Changing a minibinder against a Flavobacterium DUF4968 protein

A methionine in a loop stands out among the lysines, aspartates and asparagines of this site on a DUF4968 domain-containing protein from Flavobacterium. Facing it is a minibinder of 92 residues in three helices. All structures and binding effects described here are computed, not measured.

Target sequence: MKKNYVLLLTMLLLSITMYSQDIDFKKGKVLADKKSVFDFDKRKMGSELSLFKLDTKTELIYIEINNNNTISYLDDDFVKIVFPKNEVTIESTLLIDKNFKEIIQLLFMNNVVDYNGTINQENLFLFKQRQNNRKI

Starting binder: SELRRRAQERMERRYDAFLDRLEREVSEDFADRIQERLDNFVHNLGIARRAIYRAAGDEVSEELADRVAELEEELLKEVLARLNEEVDAEVQ

This is the structural model for those sequences.
């Protein structure tokens, strides 16, 4: 059997992980690869996150991990991502087990945001088409 | 659901009180590291709760939900007690 395929696949998987942005929350800022990109505010025991344009109170992105379905008998949890200036809302059950760092990382990986904190409208629309799966 | 709402409110108060302590008593770098650990724990509680509900399926009930909420509160109290011990050691 071709043992070189296993090594190649392993190296390809390692290469893919090397392209992921390193997201940190430090001193009121969101950093991507050690560069400050947004101001942030976490609320409700870390279930709500607002991302602002650097050094302003202009909200660019709001992320909510909705752990409180209305009746608590059923797990109806989802992630809500709102882009107020772009008038886009995404609701996804696919993201529910991801933390805020992983969600923000996904936004960078899909080129929805860049290192200047600019939101790309076309990529945001494509991202919504892939992620928006909560119809009710 | 009144019991679960009150449990959530108590958890939020404990969480917020601990963050207030961090802000007052330790460096911003230490506080950031501790808060990250606490927030990871809270995130994992949500994962565990969802796993429990998935395993129960159609059998999710008020009683199961109440028991899960009680467990979440107890575990948070234990984690906060340990984190407060770490803060106590740092303040010394």
């Amino acid at each position: 059997m071709k043992k070189n395929y296993v090594l190649l696949l392993t190296m390809l998987l390692l290469s893919i992980t090397m392209y992921s942005q390193d997201i940190d929350f430090k001193k009121g800022k969101v950093l991507a690869d050690k560069k400050s990109v947004f101001d942030f505010d976490k609320r409700k025991m870390g279930s709500e996150l607002s991302l602002f344009k650097l050094d302003t109170k202009t909200e660019l992105i709001y992320i909510e991990i909705n752990n409180n379905n209305t009746i608590s008998y059923l797990d109806d949890d989802f992630v809500k991502i709102v882009f107020p200036k772009n008038e886009v809302t995404i609701e996804s059950t696919l993201l529910i087990d991801k933390n805020f760092k992983e969600i923000i990382q996904l936004l960078f990986m899909n080129n929805v945001v860049d290192y200047n904190g600019t939101i790309n409208q076309e990529n945001l629309f494509l991202f919504k088409q892939r992620q928006n799966n909560r119809k009710i | 659901s009144e019991l679960r709402r009150r449990a959530q409110e108590r958890m939020e108060r404990r969480y917020d009180a601990f963050l207030d302590r961090l802000e007052r008593e330790v460096s911003e770098d230490f506080a950031d590291r501790i808060q990250e650990r606490l927030d990871n724990f809270v995130h994992n509680l949500g994962i565990a709760r969802r796993a429990i509900y998935r395993a129960a399926g159609d059998e999710v009930s008020e009683e199961l939900a109440d028991r899960v909420a009680e467990l979440e509160e107890e575990l948070l109290k234990e984690v906060l007690a340990r984190l407060n011990e770490e803060v106590d050691a740092e303040v010394q």

Residues below are the binder's unless marked as the target's. At the start, M11, E12, Y15 and V42 surround target M45, while R49 and R50 pair with target aspartates. Each mutant is compared with its parent sequence, the best design so far.

The first mutant carries L76I in helix 3, where leucine grazes target M45. Introduced into this binder, L76I is a predicted setback for binding. Isoleucine also grazes the methionine, but the binder shifts position. Branching close to the backbone may suit this helix less well.

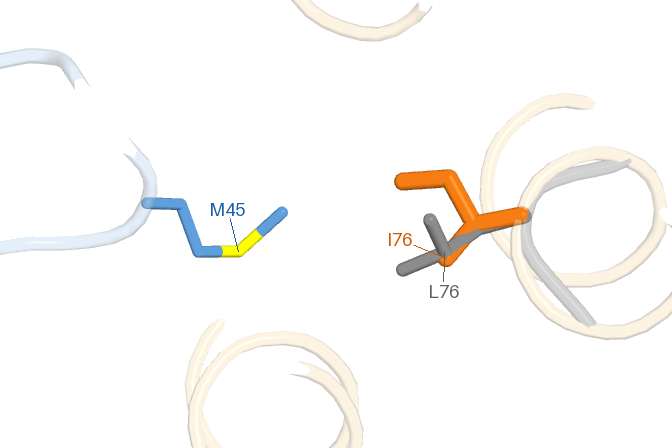
L76I near target M45, with the old binder laid onto the new pose, the old side chain gray, the new one orange and the target blue. Only one of the repeated predictions is pictured each time, with dashes for its possible hydrogen bonds; the text goes by what most predictions agree on, which may be fewer bonds.

E36L and Y53F alter helix 2, where E36 forms a salt bridge with target K101 and Y53 brushes target L74. The changes are predicted to hurt binding badly. The binder can no longer be placed reliably. Leucine cannot pair with lysine, a plausible cause, although the missing tyrosine hydroxyl may also matter.

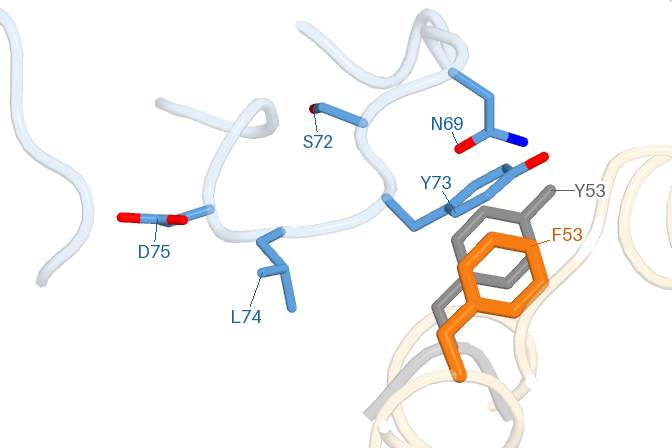
Y53F with target N69, S72, Y73, L74 and D75.

V60A trims a loop valine that rests against target Y73. This mutant's modelled binding is stronger than that of the parent sequence, and the change is kept. Alanine only skims the ring, so added contact is not the explanation; a smaller side chain may let the loop settle more comfortably.

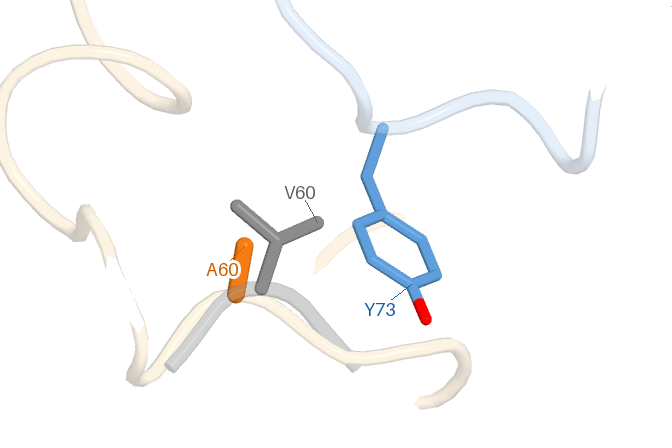
V60A beside target Y73, with the old binder laid onto the new pose.

E36D and I47V shorten two helix 2 residues, one paired with target K101 and the other lying against target D97. There is reason to expect stronger binding, and both are carried forward. Each keeps its contact, and D32 now meets target K26. Shorter side chains may seat the helix better, but neither change can take the credit alone.

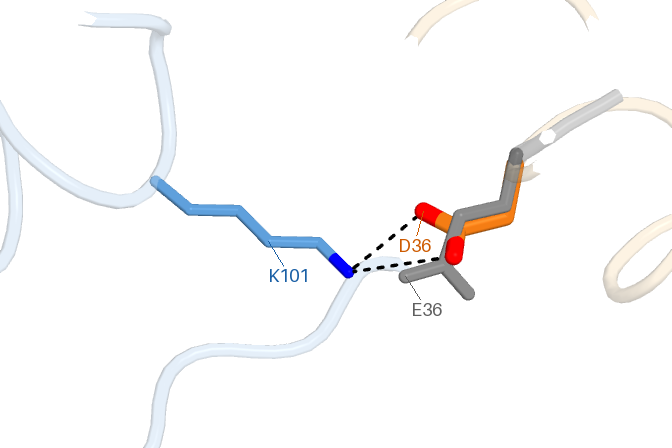
E36D with target K101.

R49S and R50H replace neighboring helix 2 arginines. In this parent sequence R49 only brushes target N67, while R50 forms salt bridges with target D77 and D97 and hydrogen-bonds to the backbone of target I96. The mutant is predicted to perform far worse. S49 has no stable contact, H50 holds only target D77, and the binder shifts, breaking the bridge from R54 to target D97. These acidic loops probably favor arginine's reach and charge.

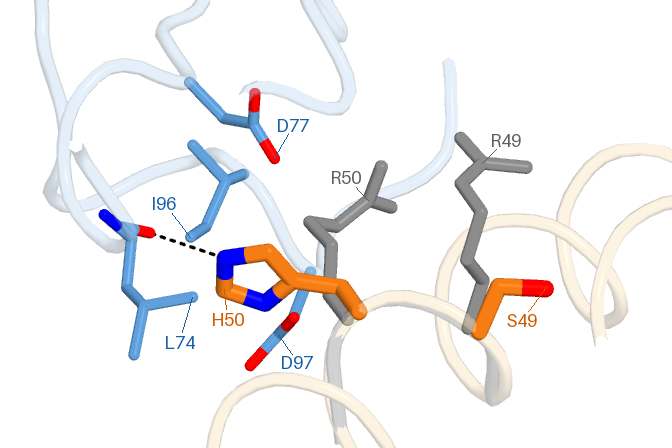
R50H and R49S with target L74, D77, I96 and D97, the old binder laid onto the new pose.

E12K reverses a helix 1 charge beside target M45, and S61T alters a loop serine that grazes target Y73. The mutant shows greatly reduced binding in the prediction. K12 only skims target K44 and M45, while T61 and Y53 lose touch with target Y73. Repulsion between the two lysines may contribute.

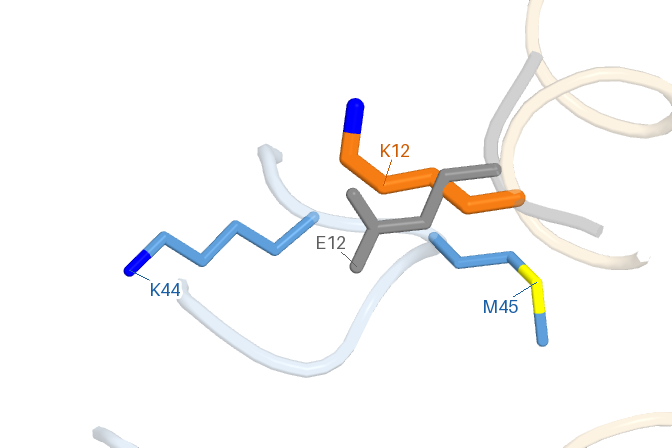
E12K with target K44 and M45.

Q8H in helix 1 and S61N in the loop replace residues in faint contact with target M45 and Y73, respectively. Together they are a predicted improvement, and both join the parent sequence. H8 lies against target N68, and R4 now meets target I71 and hydrogen-bonds to its backbone, although E12 leaves target M45. N61 remains peripheral, suggesting, without proving, that the gain comes from helix 1.

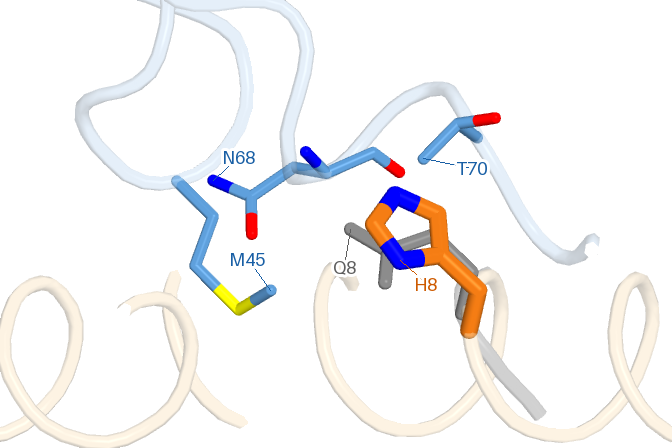
Q8H with target M45, N68 and T70.

E12T replaces the glutamate, now resting on target K44, and Y53W enlarges a ring lying against target Y73. These changes hurt computed binding severely. T12 merely brushes target M45, whereas W53 keeps its partner. Losing an acid beside the target lysine may be costly, as may the extra bulk.

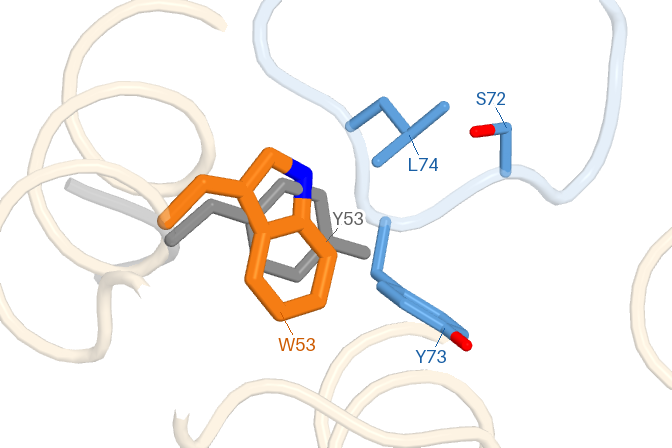
Y53W with target S72, Y73 and L74.

E59L in the loop and E85A in helix 3 remove acids that have no lasting contact with the target. Predicted binding is on par with that of the parent sequence, which is retained. Neither new residue engages the target, probably explaining the tolerance.

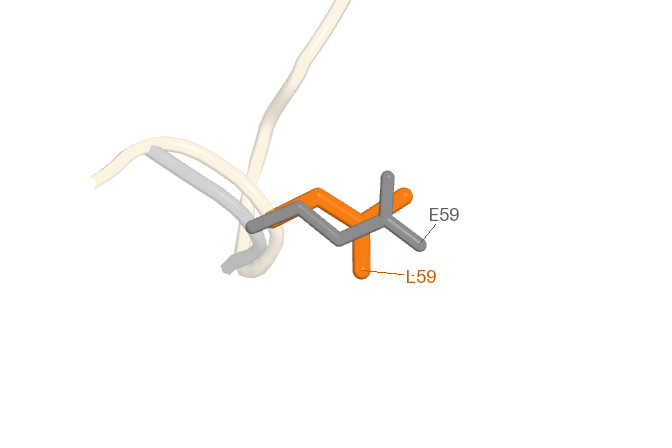
E59L, with no target residue close enough to draw.

Y53E replaces the ring against target Y73 with an acid, while N61S restores serine at the edge of that same target residue. Binding is expected to be neither stronger nor weaker, so the parent sequence stays. E53 hydrogen-bonds to target N69, R4 moves from target I71 to the backbone of target N69, and S1 makes backbone hydrogen bonds with target T70 and I71. These gains may offset the packing that positions 53 and 65 lose on target Y73.

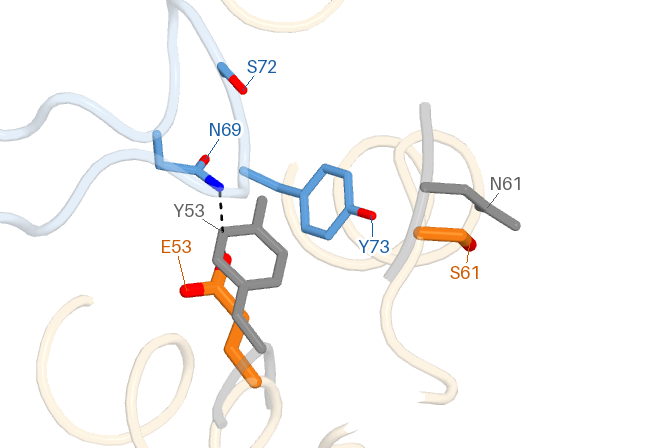
Y53E and N61S with target N69, S72 and Y73.

L75R puts a charge in place of a helix 3 leucine that does not engage the target. The mutant is predicted to perform worse than the parent sequence. Arginine finds no partner either, so contacts do not explain the result; the leucine may support the binder's own fold.

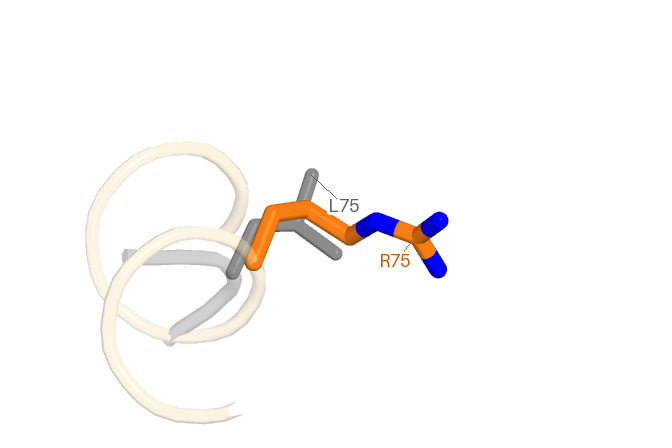
L75R, with no target residue close enough to draw.

E12W and V42Q replace the acid against target K44 and the helix 2 valine against target M45. The mutant shows sharply reduced modelled binding. W12 contacts both target residues, and R49 and R50 gain contacts with target asparagines, but Q42 scarcely reaches the methionine. The additions apparently cannot make up for losing the acid, the nonpolar valine, or both.

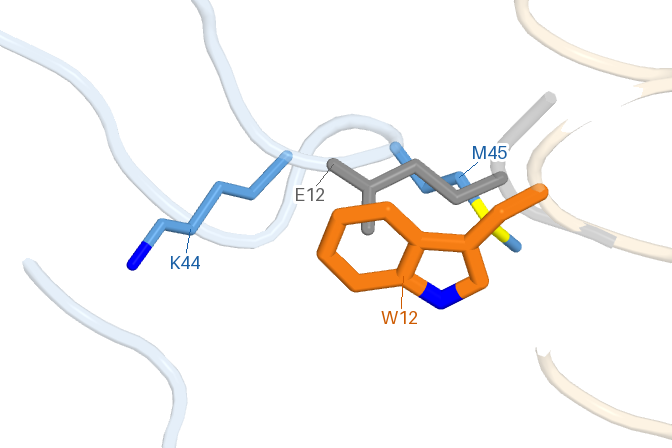
E12W with target K44 and M45.

A60W enlarges the loop alanine, which by now sits snugly on target Y73. In this binder it is a large predicted setback. W60 lands on target L74, the binder shifts, and Y53, E62 and A65 all leave target Y73. Since alanine also outperforms valine, room here seems limited.

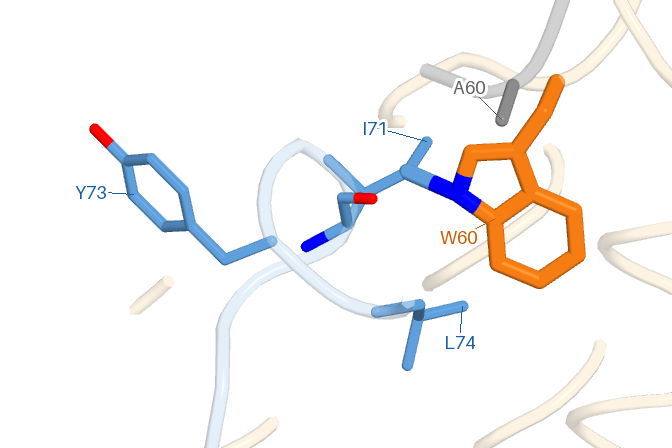
A60W with target I71, Y73 and L74.

R49P and R54K alter helix 2, where R49 now bonds to target D77 and the backbone of target N67, and R54 bridges target D75 and D97. The changes are predicted to hurt binding greatly. Neither replacement holds the target, and the binder moves, parting R4 from target I71. Proline probably distorts the helix, while lysine keeps the charge but lacks arginine's broad hydrogen-bonding tip.

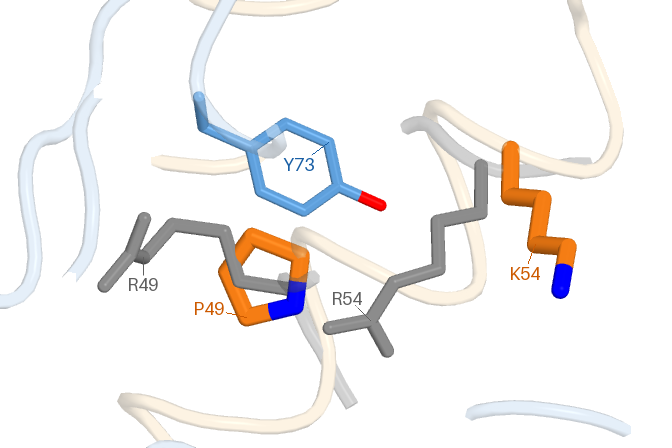
R49P and R54K with target Y73, the old binder laid onto the new pose.

H43S and R49T remove that same R49 and a helix 2 histidine that lies across target D97, K98 and N99, bonding to the backbone there. Computed binding is far weaker than that of the parent sequence. S43 only grazes target N99, T49 has no stable partner, and R50 loses its bridge to target D77. Both replacements may be too short.

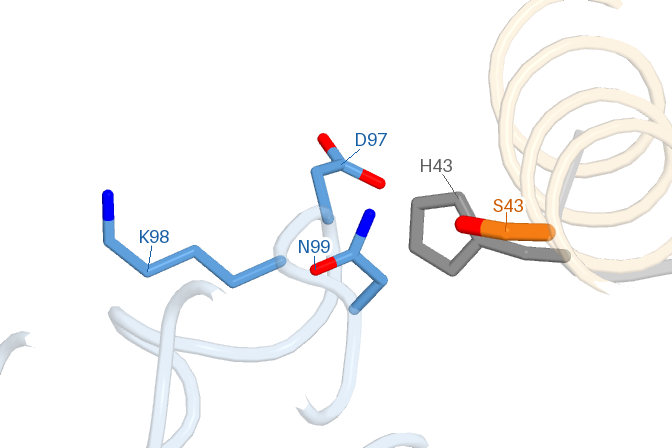
H43S with target D97, K98 and N99.

R4E and Y15I alter helix 1 residues that hold target I71 and M45, respectively. There is reason to expect much weaker binding. No dependable placement emerges, so new contacts cannot be read. Glutamate cannot donate arginine's hydrogen bond and isoleucine lacks tyrosine's flat face; either loss could matter.

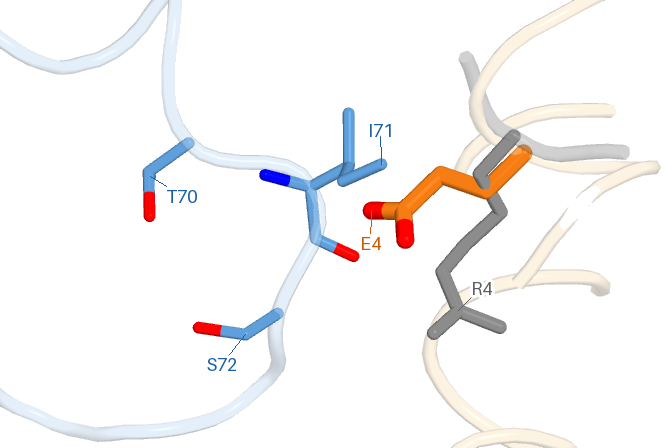
R4E with target T70, I71 and S72, the mutant laid onto the earlier design's pose.

E28Q neutralizes a helix 2 acid against target K27, and L76T replaces the leucine that grazes target M45. The mutant performs far worse in the prediction. Q28 keeps its contact and T76 has none, while E12 and R50 gain contacts with target M45 and N67. The contacts offer little explanation, but weaker charge attraction or another branch near the backbone at position 76 could be responsible.

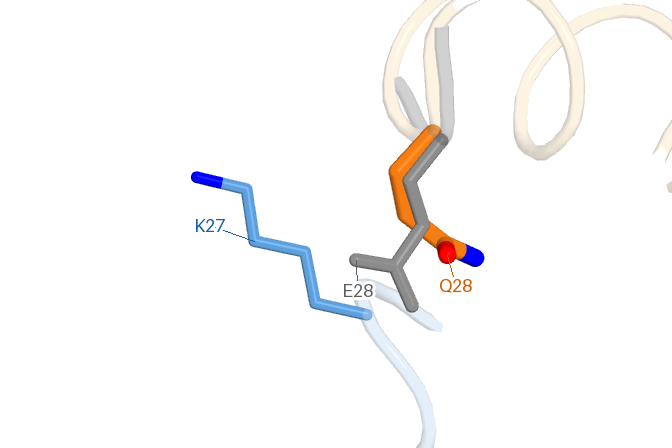
E28Q with target K27, the old binder laid onto the new pose.

F41T removes a helix 2 ring with no persistent target contact. The mutant shows essentially unchanged predicted binding and is not kept. Threonine also stays out of the interface, so the ring appears dispensable for binding.

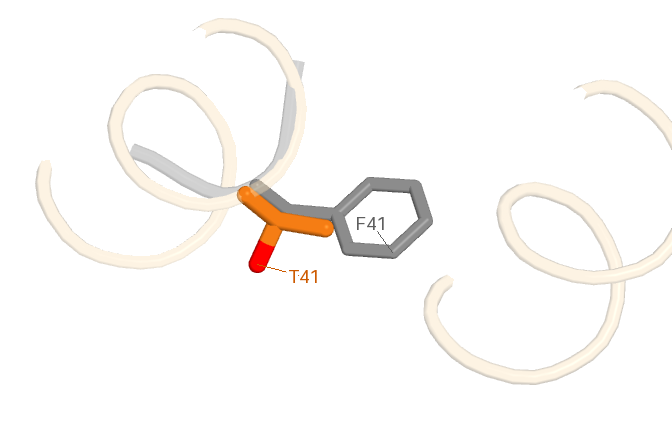
F41T, with no target residue close enough to draw.

V42S and R49Q replace the valine on target M45 and the arginine bonded to target N67 and D77. Introduced together, they are a major predicted setback. S42 only skims the methionine, though H8 and E12 move onto it, and Q49 merely brushes target N67, N68 and N69. The lost salt bridge and the lost valine packing are both plausible causes.

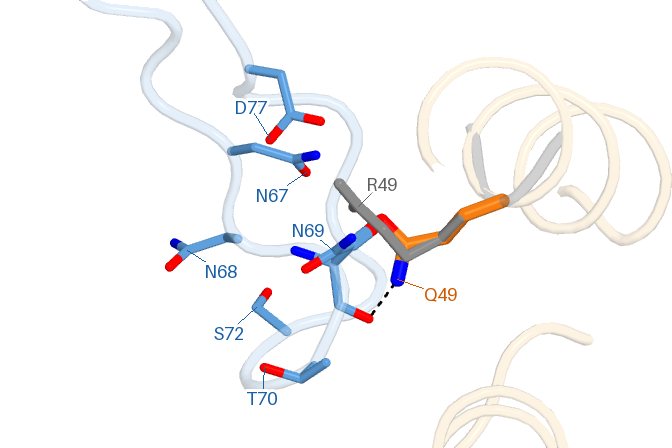
R49Q with target N67, N68, N69, T70, S72 and D77.

The best design carries Q8H, E36D, I47V, V60A and S61N, and is predicted to bind far better than the starting binder.

Final sequence: SELRRRAHERMERRYDAFLDRLEREVSEDFADRIQDRLDNFVHNLGVARRAIYRAAGDEANEELADRVAELEEELLKEVLARLNEEVDAEVQ

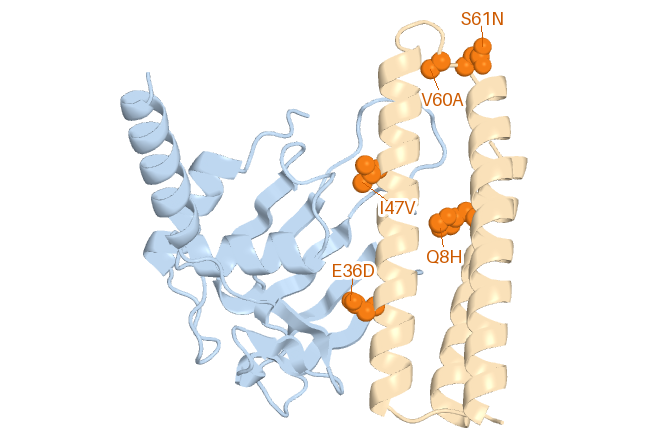
The final complex, with the target pale blue, the binder pale orange and side chains that differ from the start as orange spheres.

The predictions favor a binder that matches this target's charges: arginines at 49, 50 and 54 facing target D75, D77 and D97, and acids at 12, 28, 36 and 39 facing target K44, K27, K101 and K42. They also favor M11, Y15 and V42 around target M45, with R4, H8, H43 and V47 against the target's loops. Most of these preferences rest on paired changes or on contacts alone.

Single changes give the clearest guidance: a small alanine at 60 beside target Y73, and leucines at 75 and 76. The predictions argue against bulk at 60 and, less directly, against polar residues at 42, removing the acid at 12, or replacing the arginines that face the target's aspartates.